# Designing a minibinder for the phosphatase YwlE

The target is the low molecular weight protein-tyrosine-phosphatase YwlE from Peptoniphilus.

Target sequence: MKVLYICTGNTCRSPMAKLLAEVEADKKGIALSARSRGMAAHEGDALSMGALKVLAEEGIDGSFHRAKTVTDEDIEWADVIYAMTHTMAENLKRGWPQAADKIRPFAEIDIVDPFGGSLEIYRRAKDRIKETIEENMKGEAE

Starting minibinder: MSKKEEIILLFAEIVKILEEFFKKTKNKGYKERFERLKKHYEKFKKSGGKSGLFFVYVVAGIQQAMKIVLKEDKKAYEKIEKKLEEVFKLLD

Predicted complex (target, then binder):
């Protein structure tokens, strides 16, 4: 299954979602191909320090991540597109109405943008992302 | 005037407000973000308002900039917010 995670800058929420999803899929033996992108990324930016630290607490090395802005090819590639907020999902549907049926908000209640926040705010976002991925994969074990 | 042309004009008005706001800043990162937004707007305008890709880039860039504006100029924030609501209404 090809999954695309989208946030604004691709330095916090969407790369955390991608990397946590890859770990969970590997644990469950689920075939996953994941990408993360930003709607307004600065190309080549590393993960924010908070994201790096909280992923490291999970045993995940995020140092290889480089921010990329979403393209038409990414939208076409994906089977499912998770936008990190409801507002982002609606914006993507406005830009790509032909792909609206595969664009979804990531979680029922939006995950707070940790950017500029404390390490504790980053941990709460990471925990919410991890829980949401586990819920989303519960029916996918086969 | 077509809906796409109205959206281009509304975005131009927003970019003008942001230009006046960011010309006062000493923050190099804020200036770089604004310059990227301007570049995306010009690409959207060149497409005749048809590019979904550059529509998304412009809206996301405006929303990022609004977070900065809110901290220092609530009146500018409210003007931008109203115009962005008009853009979304034209697409509904």
């Amino acid at each position: 299954m090809k999954v695309l995670y989208i946030c604004t800058g691709n330095t916090c929420r969407s790369p955390m979602a991608k990397l946590l999803a890859e770990v969970e899929a590997d644990k469950k033996g689920i075939a996953l191909s994941a990408r993360s992108r930003g709607m307004a990324a600065h190309e080549g930016d590393a993960l924010s320090m908070g994201a790096l630290k909280v992923l490291a607490e999970e045993g995940i090395d995020g140092s290889f991540h480089r921010a990329k802005t979403v393209t038409d090819e990414d939208i076409e590639w994906a089977d499912v597109i998770y936008a990190m907020t409801h507002t982002m999902a609606e914006n993507l549907k406005r830009g790509w109405p032909q792909a609206a049926d595969k664009i979804r908000p990531f979680a029922e209640i939006d995950i707070v943008d940790p950017f500029g926040g404390s390490l504790e705010i980053y941990r709460r976002a990471k925990d919410r992302i991890k829980e949401t991925i586990e819920e989303n994969m519960k029916g996918e074990a086969e | 005037m077509s809906k796409k042309e109205e959206i281009i004009l509304l975005f131009a008005e927003i970019v003008k407000i942001l230009e006046e706001f960011f010309k006062k800043t000493k923050n190099k990162g804020y200036k770089e973000r604004f310059e990227r937004l301007k570049k995306h707007y010009e690409k959207f305008k060149k497409s005749g308002g048809k590019s979904g890709l550059f529509f998304v880039y412009v809206v996301a860039g405006i929303q990022q900039a609004m977070k900065i504006v809110l901290k220092e100029d609530k009146k500018a924030y409210e003007k931008i917010e109203k115009k962005l609501e008009e853009v979304f209404k034209l697409l509904d």

Every structure and binding outcome here comes from computation, not experiment.

## Along binder helix 3

With V59I in place, the binder was predicted to bind the target worse than the starting design, our first baseline. Isoleucine adds one carbon to Val59 in helix 3. Neither version had a reliable placement on the target, so no contact could explain the drop.

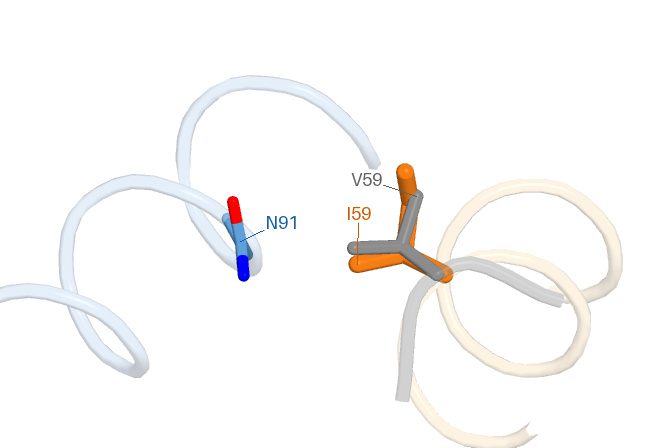
V59I near the target's Asn91, with the old side chain in gray, the new one in orange and target residues in blue. The close-ups each come from a single predicted structure, whose polar contacts are dashed; some don't hold up in repeat predictions, and the text doesn't count them.

When Q64E/D92W was introduced, the predicted complex was weaker. The binder gained a negative charge in helix 3 and traded another for a large aromatic ring at its C-terminus. Its position remained uncertain, and the two effects could not be separated.

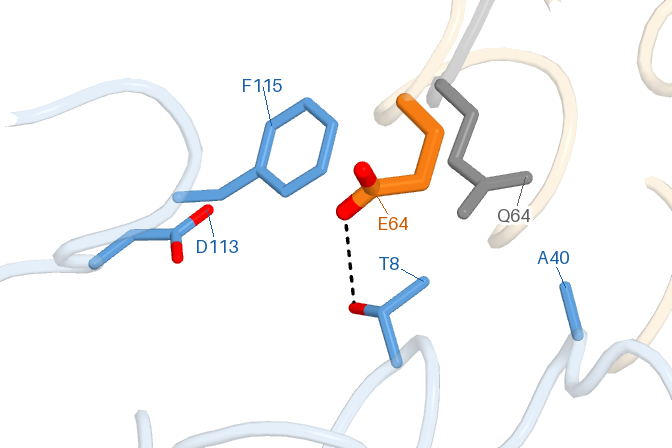
Q64E, shown with the target's Thr8, Ala40, Asp113 and Phe115.

Our model estimated that Q63T diminished binding. Threonine is shorter than glutamine, and its branching near the backbone suits a helix less well. Without a trustworthy complex, that was only a possible cause.

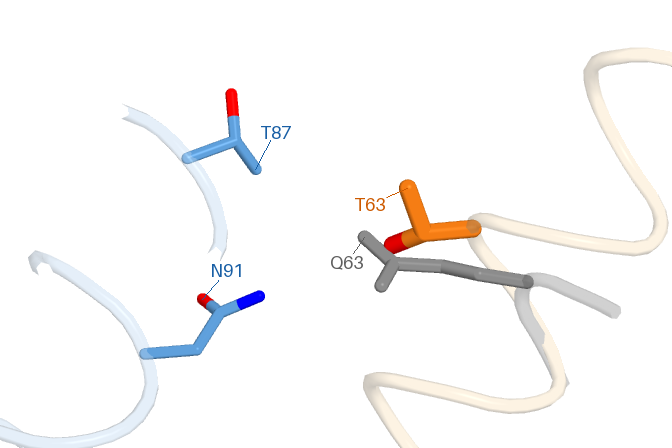
Q63T beside the target's Thr87 and Asn91.

Once A60L was introduced, the design became a weaker binder in the prediction. Leucine offered more hydrophobic surface on helix 3 than Ala60, but the binder still found no definite site.

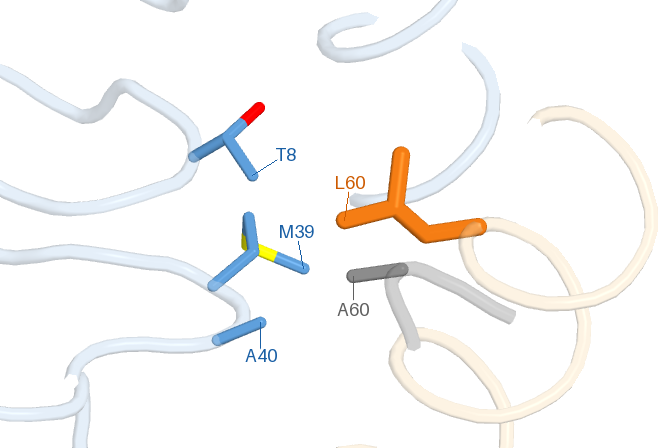
A60L with the target's Thr8, Met39 and Ala40.

With G52V/Q64N in place, the binder was expected to bind worse. Valine restricted the flexible loop before helix 3, while asparagine shortened the amide side chain at position 64. The docking was too uncertain to implicate either.

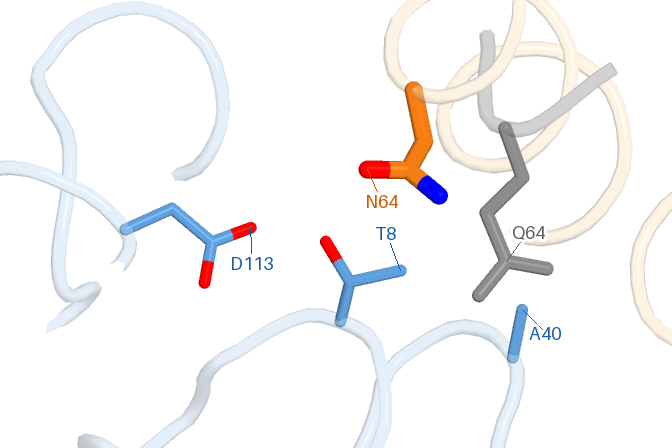
Q64N near the target's Thr8, Ala40 and Asp113.

When A60R was introduced, the modelled complex was weaker. A long, positively charged side chain at this helix 3 position left the binder as unsettled as leucine had.

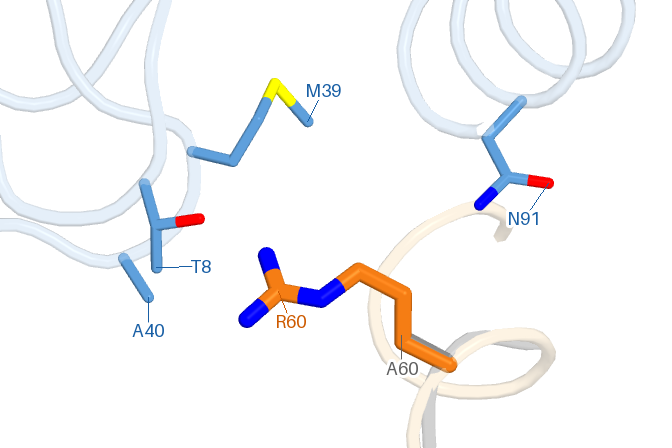
A60R with the target's Thr8, Met39, Ala40 and Asn91, the old binder overlaid on the new pose.

Our model estimated that the opposite charge, A60D, also reduced binding. Aspartate is a poor helix former and costly to bury, though there were no dependable contacts to show whether either mattered.

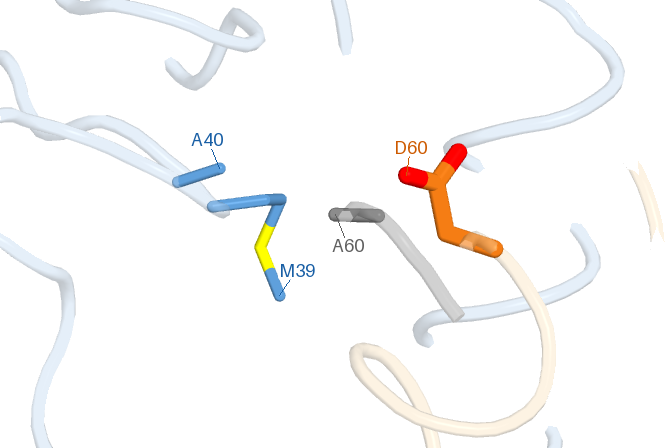
A60D beside the target's Met39 and Ala40.

## The flanking helices and the loop into helix 3

Once Y57F/L91I was introduced, predicted binding weakened. These were conservative changes, removing the hydroxyl from Tyr57 in helix 3 and moving the branch point of Leu91 in helix 4. The pose stayed unresolved, as did the reason for the loss.

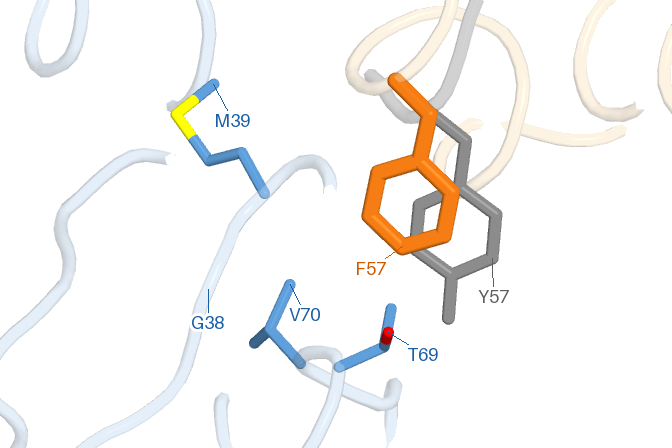
Y57F with the target's Gly38, Met39, Thr69 and Val70.

With R36H in place, the binder was predicted to bind worse. Histidine in helix 2 lacked the reach and dependable positive charge of Arg36, but neither residue could be assigned a partner on the target.

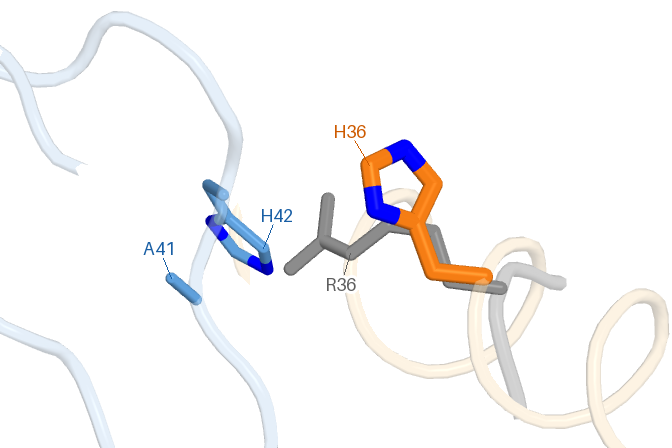
R36H next to the target's Ala41 and His42.

When V56G/F88Y was introduced, the computed complex was weaker. Glycine removed a hydrophobic side chain and may have loosened helix 3, while tyrosine added a hydroxyl to helix 4. No credible interface emerged to tell these effects apart.

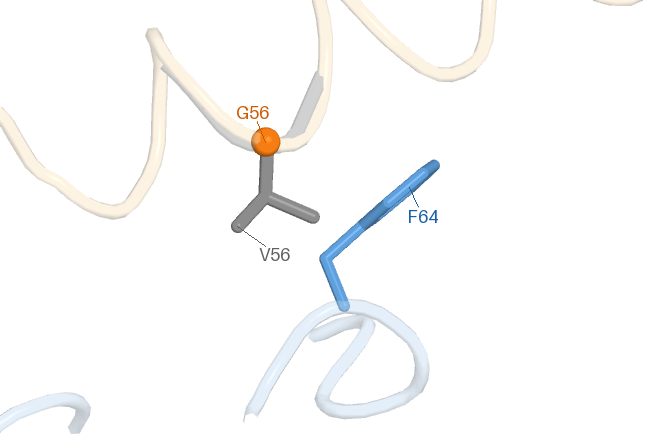
V56G with the target's Phe64, the old binder overlaid on the new pose.

Our model estimated that G52D lowered binding. Like valine earlier, aspartate took away some of the backbone freedom that glycine gives a loop. That might have been the cost, although the binder's placement was still doubtful.

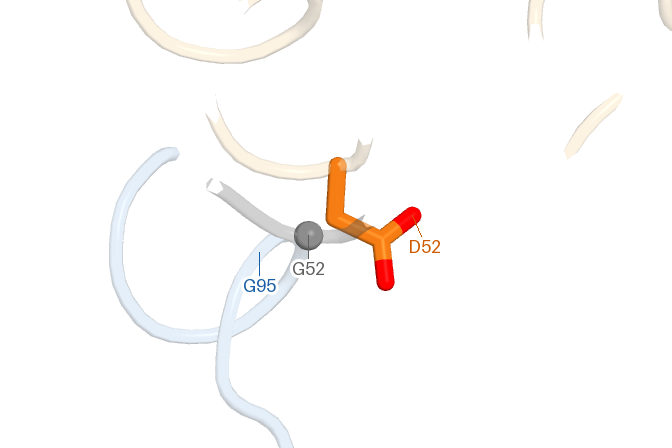
G52D near the target's Gly95.

Once L53Y/F88M was introduced, the design was expected to be a weaker binder. Helix 3 gained an aromatic ring at its start and helix 4 lost one. Again the geometry was too uncertain to explain the result, and the starting design remained the baseline.

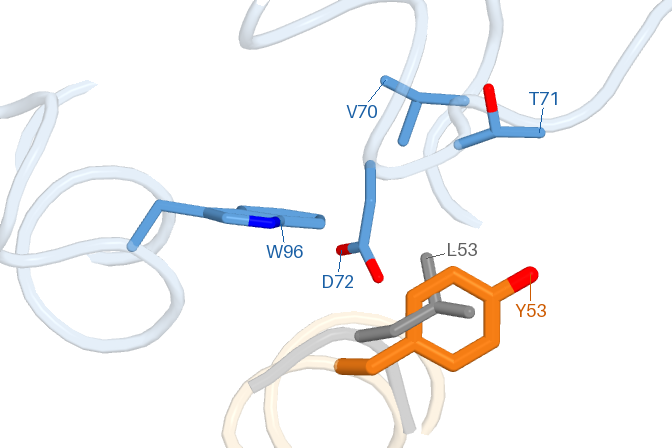
L53Y among the target's Val70, Thr71, Asp72 and Trp96.

## The faces of helices 3 and 4

With Y57A/A60V in place, the binder was predicted to bind better, and for the first time it had a well-defined position on the target. Its Val60 rested against the target's Met39, which Ala57 only grazed. A compact hydrophobic side chain is a natural partner for methionine, and removing the tyrosine ring may have let helix 3 come closer.

Neither change was tried alone, so the credit belongs to the pair. The earlier substitutions at position 60 had all been made with Tyr57 present, so they did not prove that only valine fits. Y57A/A60V became the baseline.

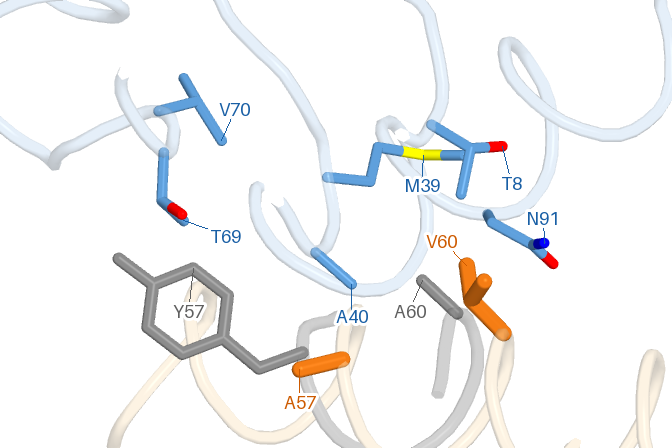
Y57A/A60V with the target's Thr8, Met39, Ala40, Thr69, Val70 and Asn91.

When V56R was introduced, the predicted complex was far weaker. In the baseline, the binder's Val56 in helix 3 nestled against the target's Met39 and Trp96. With arginine there, the binder no longer had a reliable pose. The likely problem was a long, charged side chain forced into a greasy spot. Glycine had also fared poorly here, albeit alongside another change, which fits a need for modest hydrophobic bulk.

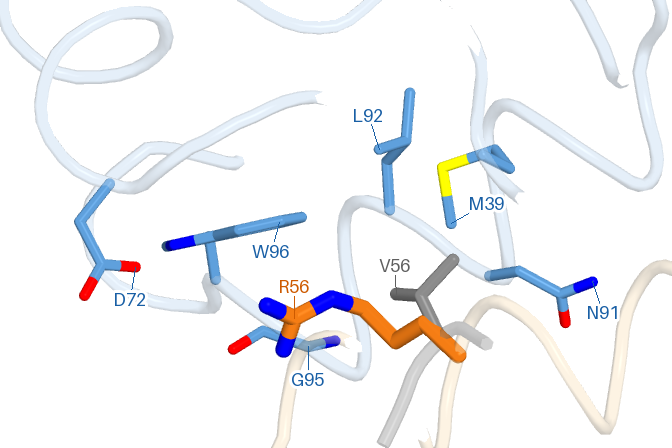
V56R amid the target's Met39, Asp72, Asn91, Leu92, Gly95 and Trp96.

Our model estimated that F55H/L91V sharply diminished binding. The binder's Phe55 in helix 3 had lain against the target's Arg94 and Gly95, and its Leu91 in helix 4 had also leaned on Arg94. After the changes, the pose became uncertain. Arginine's hydrocarbon stem and the exposed backbone at a glycine can both support nonpolar side chains, so a more polar ring and a shorter neighbor probably covered them less well. Either change, or both, could have been responsible.

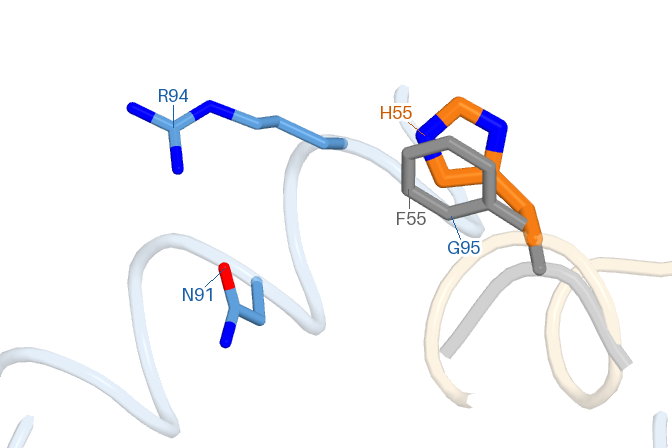
F55H beside the target's Asn91, Arg94 and Gly95.

## The two ends of helix 3

Once Q63E was introduced, the binder was predicted to be neither tighter nor weaker to any real degree. Its Gln63 had formed a hydrogen bond with the target's Asn91, whereas Glu63 only brushed Thr87 and Asn91. That bond was apparently worth little, perhaps because water could replace it. The change was not kept.

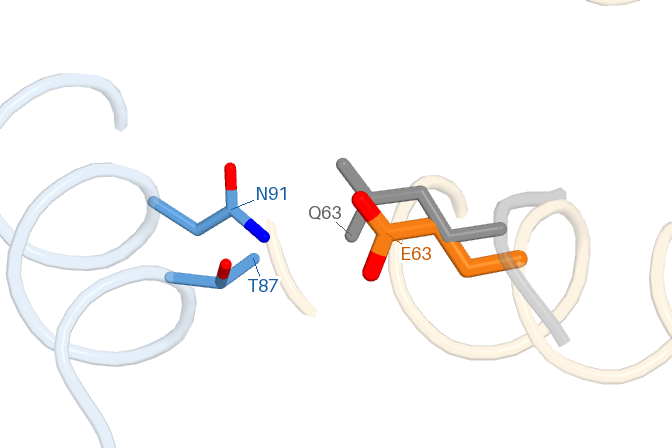
Q63E with the target's Thr87 and Asn91.

With L53P in place, the binder was predicted to bind far better. Its Leu53 had contacted the target's Val70 and Trp96, and Pro53 kept only Trp96. Just upstream, however, the binder's loop gained hydrogen bonds to the backbone of the target's Gly95, from Ser51 and from the backbone of Gly52.

Proline disrupts the middle of a helix but is often comfortable at the start, and its ring sits well against tryptophan. It plausibly held the loop in a shape that could meet Gly95, more than repaying the lost Val70 contact. Tyrosine, tried here earlier with F88M, offered no such restraint. L53P joined the baseline.

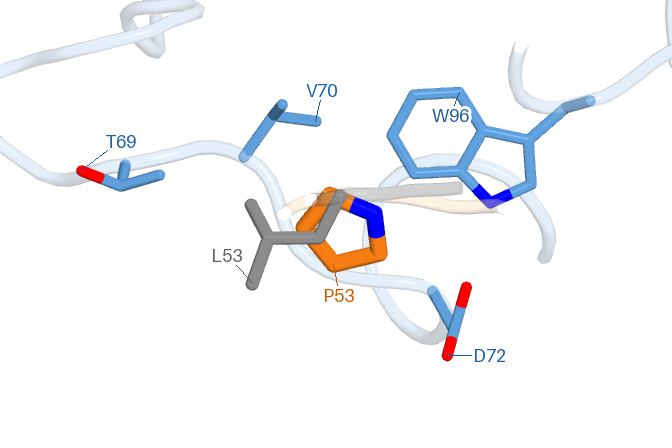
L53P with the target's Thr69, Val70, Asp72 and Trp96.

When Q64M was introduced, the modelled complex was essentially no different. Both glutamine and methionine made only glancing contact with the target's Thr8, so the more hydrophobic side chain probably had little to bury. The baseline stayed as it was.

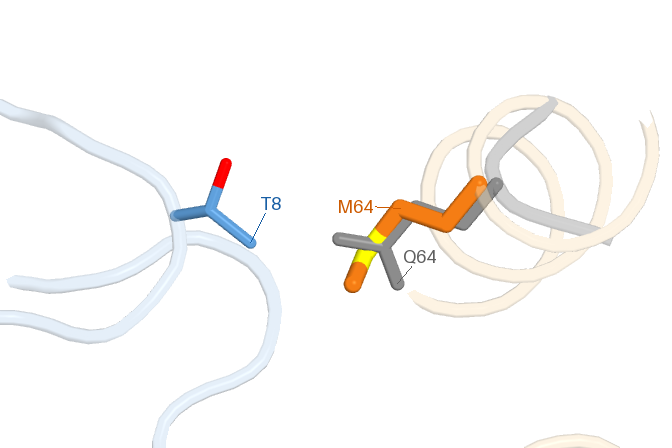
Q64M near the target's Thr8.

## The assembled interface

The best design carried L53P/Y57A/A60V. It had a confidently modelled interface and was predicted to bind far better than the starting design.

Final sequence: MSKKEEIILLFAEIVKILEEFFKKTKNKGYKERFERLKKHYEKFKKSGGKSGPFFVAVVVGIQQAMKIVLKEDKKAYEKIEKKLEEVFKLLD

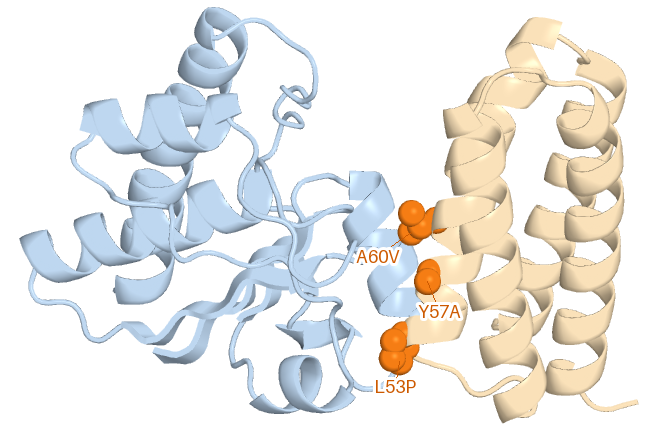
The whole final complex, with the target in pale blue, the binder in pale orange and the side chains that differ from the start as orange spheres.

## What this target wants

The predictions favor compact hydrophobic side chains against the target's Met39 and Trp96. On the binder, Val56 reached both, Val60 met Met39 and Pro53 met Trp96. Valine at 60 was favored together with a small residue at 57.

They also favor larger nonpolar side chains around the target's Arg94, supplied by the binder's Phe55, Phe88 and Leu91. Next to these, proline at 53 appeared to help Ser51 and Gly52 hydrogen-bond to the backbone of the target's Gly95.

Position 36 appears to suit a long hydrogen-bond donor. In the final model, the binder's Arg36 bonded to the backbone of the target's Ala40 and Ala41, and both bonded to and lay against His42. Its only replacement, histidine, was tried before there was a reliable pose. Positions 63 and 64 seemed more forgiving, accepting glutamate and methionine respectively in the docked designs.

The clearest things the predictions advise against are arginine at 56 and making position 55 more polar while shortening 91. More tentatively, they disfavor replacing Gly52, or putting leucine or a charged residue at 60 while Tyr57 remains.